# Mutations in a nanobody designed against a Desulfosarcina protein

The target is a peptidoglycan-binding domain-containing protein from Desulfosarcina.

Target sequence: FFRLSARHSDMEVFRIKGNLRLIKKLNLPAILEFAPPDGSGVRFMALVGLTDDELRLSDGDETFSVAPASLAGLWNGVAHIFWKNYFNYTGVIPISSPGEVILSLKVHLKAMGFPIQEMTAAYDTTTRLAVETIQARNGLAVDGMVGPMTKIALYNENPLLNGPRLAGGNPEQ

Starting nanobody, numbered sequentially along the chain: DVQLVESGGGLVQPGGSLRLSCAASESNFGANYMAWYRQGPGEQRELVAVIFPNGNTLYADSVKGRFTISRDNAKNMVYLLMSNLRPEDTAVYYCNRQGPSPWGQGTQVTVSS

Structure prediction before any mutation:
């Protein structure tokens, strides 16, 4: 369901497990998974707002305000994040990546202000260093490999990309 | 199944101008950056210019101030206006988009007296 909705909106869904601090940092539209106390099954609520003291959750009809402490025992840390994958590529860069994907990465890094010297299809040292800088800033493994979390971090840090955000949040943008 | 068709190349004298066009067959054209690349004889393909969805642009240092990239999202078109052309601008010019995409045939620009 979520994947079909994301495709209609030109977005991808990425499942993560973490905490509210991670969700706030990502600042992307999210659907949280909840386990009711009676064990009746997993429920899904859209996260439409998040501050240090409050979550605003929607079931599609109504919006609810809850304190973060109210999540204890109900939320297993799983969220479904919606984001625009501007790479149009799901593999890990640079492993077996087409040259065009490496060029796309370098275009975005250069636009973000990183010193990318050669705009060729080669995954060079300046490109790797730029990726590692982004990874370090976002608390990710600093390995120079652009997997899903690094793509999301690049998406979040690139001011030239328009897309829905949790704080400004319309997923159809 | 993205198709990109370049046109508008030709023979031009140094100091002259040309306008290249690129027609794209992609449904999400307005959501992607578009770019021009070029490849001279025996050289690797190099970036020339980029235009992002928000209208911001990037240029290679060698063409900055002489080339202008623009786009028409309603027509799925990208343009490269090349002014004050130099012999070293001689190349096959290709347009392309963000992400994996096959290269088109390109359009030849030859700057020679």

All structures and effects described here are computational predictions, untested by experiment.

## Step 1: Phe52 to Ile and Pro100 to Arg

In the starting design, the first template, CDR2 residue Phe52 rests against target Val107, Ala111 and Leu160, while CDR3 residue Pro100 meets target Asn88, Tyr89 and Val101. The double variant shows much poorer predicted binding. It has no reliable docked position, and the two mutations' effects cannot be separated.

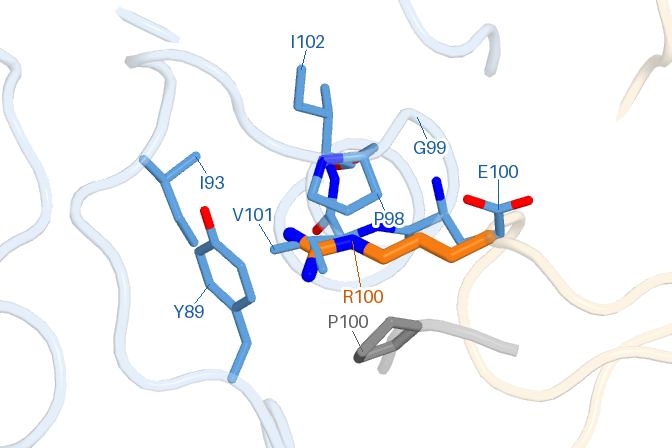
Pro100 to Arg, overlaid on the template's pose near target Tyr89 and Val101, with the old side chain gray, the new one orange and target residues blue. Throughout, dashed lines are the polar contacts of just the one model drawn; only those that persist from model to model count as bonds in the text.

## Step 2: Pro100 to Tyr

Binder Pro100, beside target Asn88, Tyr89 and Val101, is now mutated alone. Tyrosine, when placed in the template, shifts predicted binding very unfavorably. No dependable complex emerges, perhaps because the site needs proline's compact ring and constrained backbone.

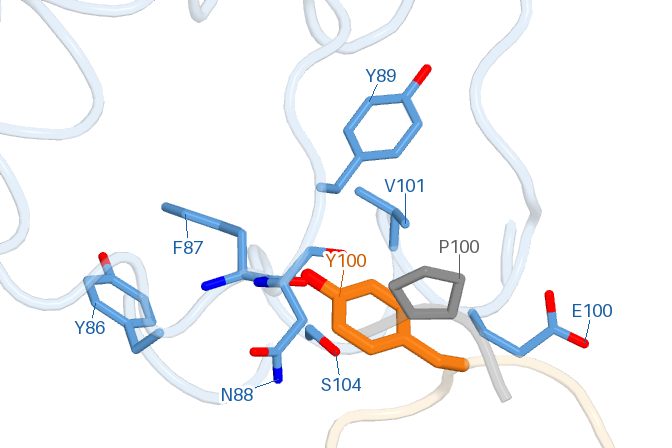
Pro100 to Tyr, overlaid on the template's pose near target Asn88, Tyr89 and Val101.

## Step 3: Tyr33 to Ile

Tyr33 in CDR1 hydrogen-bonds to target Ser104 and lies against Ser104, Val107 and His108. The change to isoleucine increases predicted affinity, and this variant becomes the template.

Ile33 contacts target Tyr86 and Leu161 instead. Binder Gln98 leaves target Tyr86 to hydrogen-bond with Ser104, and binder Leu58 loses target Ala111. A smaller, branched hydrophobe probably fits well between Tyr86 and Leu161 while freeing Ser104 for CDR3.

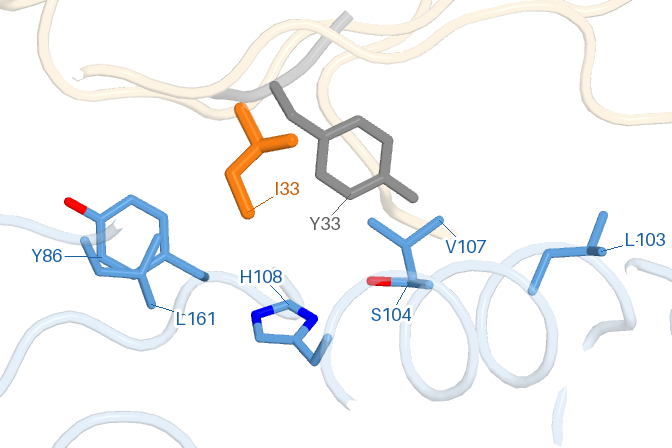
Tyr33 to Ile, with target Tyr86, Ser104, Val107, His108 and Leu161.

## Step 4: Phe52 to Lys and Leu58 to Val

In CDR2, Phe52 covers target Val107, Ala111 and Leu160, and Leu58 touches target Lys110. The variant is dropped, as it is predicted to bind far worse. Its placement is uncertain. Putting lysine's charge on a nonpolar patch is a plausible cause, although the shortened residue 58 may contribute.

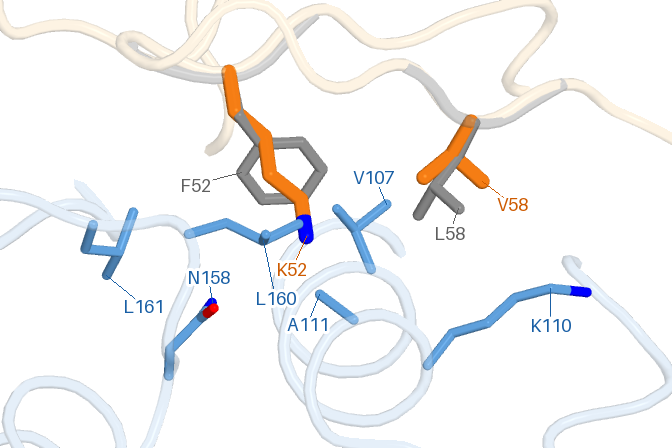
Phe52 to Lys and Leu58 to Val, overlaid on the template's pose near target Val107, Lys110, Ala111 and Leu160.

## Step 5: Pro100 to Ser

Consider serine in place of binder Pro100, which now contacts target Tyr89 and Val101. Relative to the template, predicted affinity is greatly lowered. Ser100 makes no persistent target contact. With both small and large replacements faring badly, proline's nonpolar ring or rigidity probably matters more than size alone.

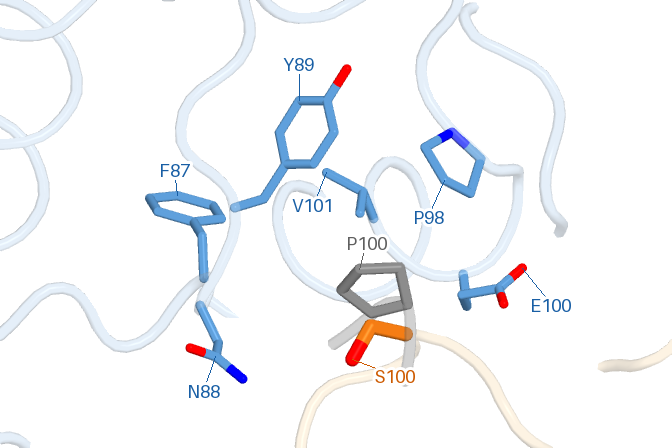
Pro100 to Ser, with target Tyr89, Pro98 and Val101.

## Step 6: Gly99 to Pro

Gly99 in CDR3 only grazes target Phe87, Asn88 and Glu100. The proline variant shows much weaker predicted binding and cannot be placed reliably. Proline removes the backbone NH and restricts backbone angles, so it may distort a loop that depends on glycine.

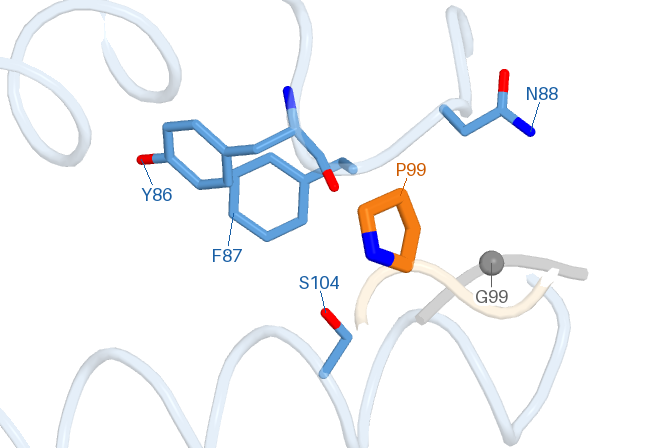
Gly99 to Pro, with target Tyr86, Phe87, Asn88 and Ser104.

## Step 7: Ile33 to Phe and Asn54 to Arg

Binder Ile33 contacts target Tyr86 and Leu161, and Asn54 in CDR2 touches target Leu160. Placed in the template, the pair shifts predicted binding unfavorably.

Phe33 returns to target Ser104, Val107 and His108, much like the original tyrosine, and binder Gln98 trades target Ser104 for the Tyr86 backbone. Arg54 hydrogen-bonds to the backbone of target Pro159. The aromatic ring may undo the arrangement gained in step 3, but neither mutation is isolated here.

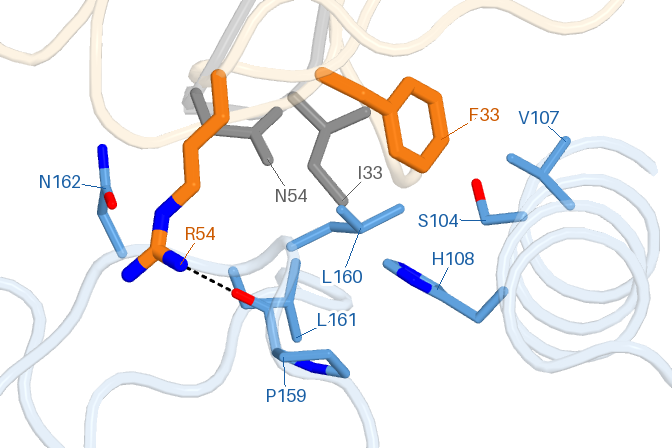
Ile33 to Phe and Asn54 to Arg, with target Ser104, Val107, His108, Pro159 and Leu160.

## Step 8: Asn32 to Tyr

Asn32 in CDR1 hydrogen-bonds to target Lys84. The change to tyrosine decreases predicted affinity. Tyr32 bonds to target Asp10 instead, and binder Arg97 loses contact with target Asn88. The short amide seems better matched to this polar spot.

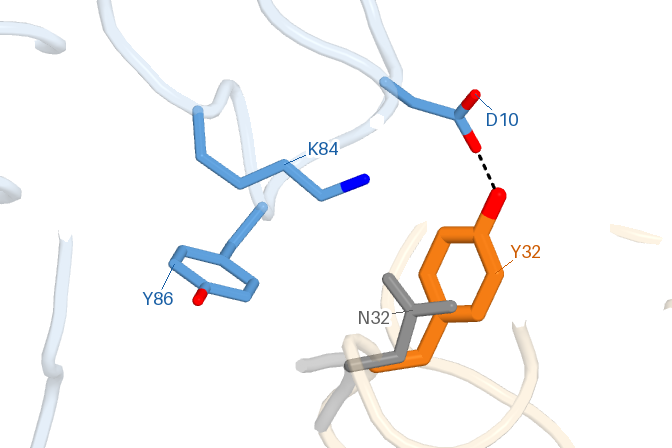
Asn32 to Tyr, with target Asp10, Lys84 and Tyr86.

## Step 9: Asn54 to Trp

Binder Asn54 sits against target Leu160. Tryptophan brings no clear gain or loss in predicted binding, so the template stands. Trp54 moves to target Leu161 and Asn162, while binder Ala31 gains a backbone hydrogen bond to target Lys84 and binder Leu58 regains target Ala111. The position apparently has room for bulk, but the new contacts yield no net benefit.

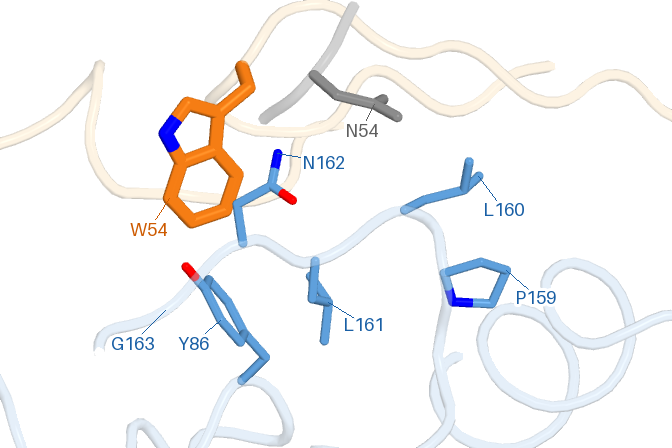
Asn54 to Trp, with target Leu160, Leu161 and Asn162.

## Step 10: Asn56 to Phe

Consider phenylalanine at CDR2 residue Asn56, which also touches target Leu160. Predicted affinity falls far below the template's, and the model finds no convincing binding mode. The contacts do not explain this, since a hydrophobic ring might have suited a neighboring leucine.

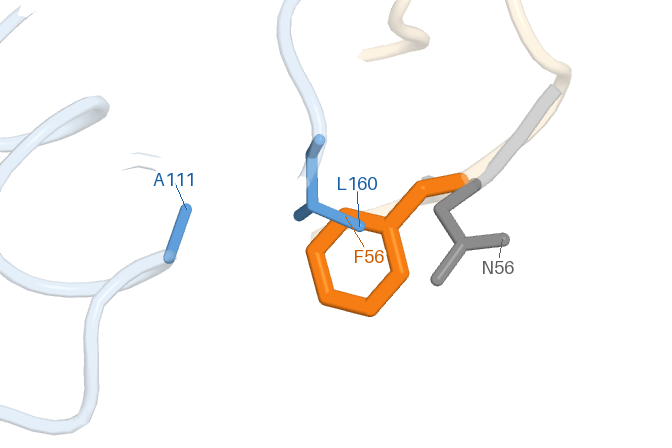
Asn56 to Phe, with target Ala111 and Leu160.

## Step 11: Gln98 to Leu

Gln98 in CDR3 lies against target Ser104 and hydrogen-bonds to it. The leucine variant shows better predicted binding and becomes the template.

Leu98 bonds to Ser104 through its backbone and extends its packing to target Val107. Covering more nonpolar helix surface while retaining a hydrogen bond probably outweighs two lost contacts, binder Leu58 with target Lys110 and binder Arg97 with target Asn88.

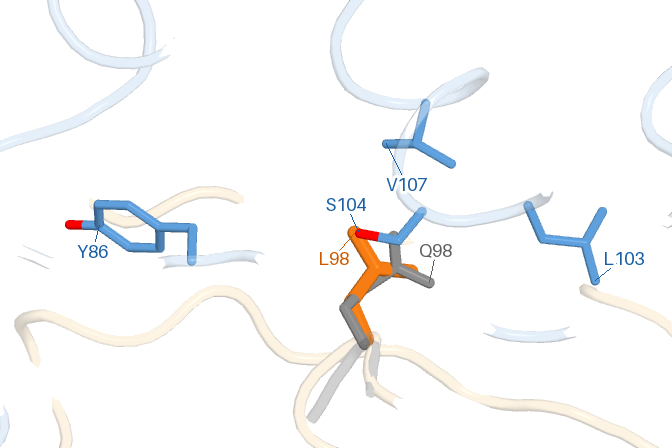
Gln98 to Leu, with target Tyr86, Leu103, Ser104 and Val107.

## Step 12: Ala31 to Arg and Arg97 to Asn

Ala31 in CDR1 touches target Lys84, and its backbone hydrogen-bonds to target Tyr86. The backbone of CDR3 residue Arg97 bonds to target Asn88. Together, the mutations shift predicted binding favorably, and both are carried forward.

The backbone bonds persist, Arg31 forms a salt bridge with target Asp10, and binder Asn28 also reaches Asp10. The charge pairing is an attractive explanation, although Asn97 may share the credit.

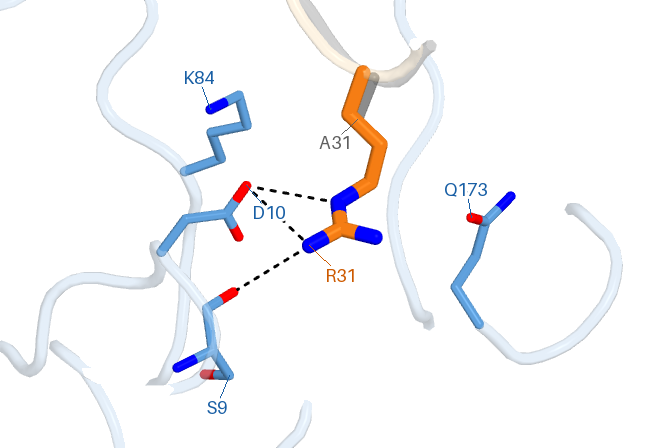
Ala31 to Arg, with target Ser9, Asp10 and Lys84.

## Step 13: Pro100 to Tyr

In the current template, binder Pro100 nestles against target Tyr89, Pro98 and Val101. The change to tyrosine sharply decreases predicted affinity. As in step 2, no reliable complex forms, suggesting that the preference for proline survives the intervening mutations.

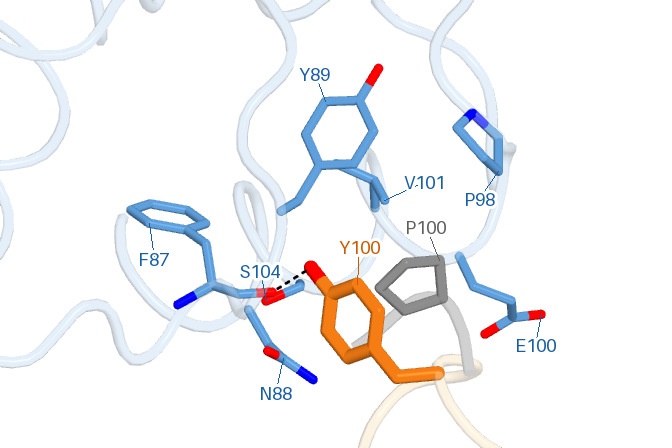
Pro100 to Tyr, with target Tyr89, Pro98 and Val101.

## Step 14: Asn54 to Arg

Binder Asn54, still touching target Leu160, now becomes arginine on its own. This variant is set aside, with far worse predicted binding. Arg54 keeps the Leu160 contact and adds a hydrogen bond to target Asn162, and the binder's Arg31 backbone bonds to target Lys84, so the contacts do not account for the loss. Because tryptophan was tolerated in an earlier template, charge is a likelier problem than bulk.

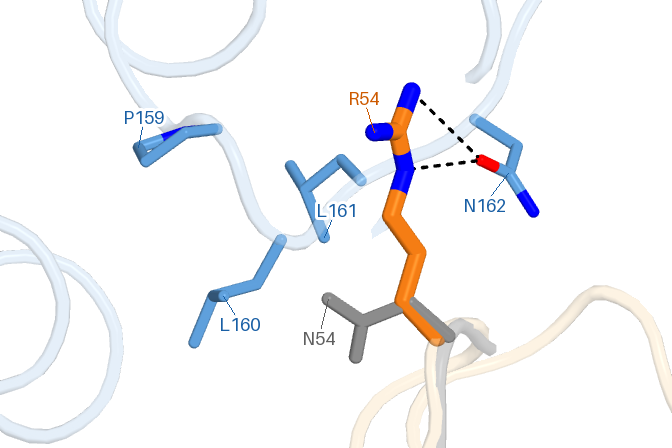
Asn54 to Arg, with target Pro159, Leu160, Leu161 and Asn162.

## Step 15: Pro53 to Gln

Consider glutamine in place of CDR2 residue Pro53, which rests on target Tyr86. Relative to the template, predicted affinity is greatly lowered, and the docking becomes uncertain. A flexible polar residue may sacrifice both the ring contact and the shape of CDR2.

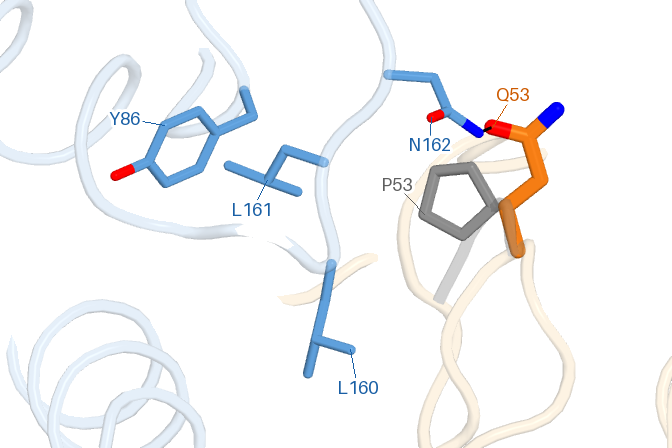
Pro53 to Gln, with target Tyr86, Leu160 and Leu161.

## Final design and target preferences

The best design is the step 12 template, carrying Ala31 to Arg, Tyr33 to Ile, Arg97 to Asn and Gln98 to Leu. It is predicted to bind far better than the starting nanobody, with a confidently modelled interface.

Final sequence: DVQLVESGGGLVQPGGSLRLSCAASESNFGRNIMAWYRQGPGEQRELVAVIFPNGNTLYADSVKGRFTISRDNAKNMVYLLMSNLRPEDTAVYYCNNLGPSPWGQGTQVTVSS

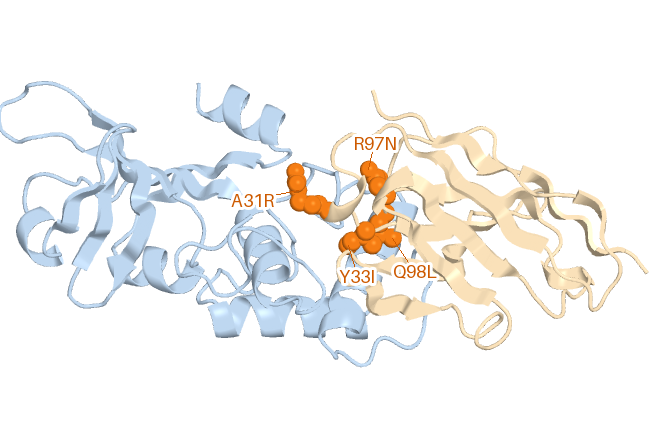
The final complex, with the target pale blue, the binder pale orange and side chains differing from the start as orange spheres.

The predictions favor a hydrophobic center. Binder positions 33 and 98 suit aliphatic side chains, with Ile33 against target Tyr86 and Leu161, and Leu98 against target Ser104 and Val107. Binder Phe52 spans target Val107, Ala111, Leu160 and Leu161, although it was never mutated alone. Binder Pro53 on target Tyr86, and binder Pro100 on target Tyr89, Pro98 and Val101, appear worth preserving, as does the binder's Gly99.

Around this center, the models favor matched polar partners. Binder Arg31, introduced together with Asn97, pairs with target Asp10; binder Asn32 bonds to target Lys84; and framework Arg45 forms a salt bridge with target Glu100. They disfavor tyrosine at binder position 32, arginine at 54, phenylalanine at 56, proline at 99, every tested replacement of Pro53 or Pro100, and probably an aromatic ring at 33.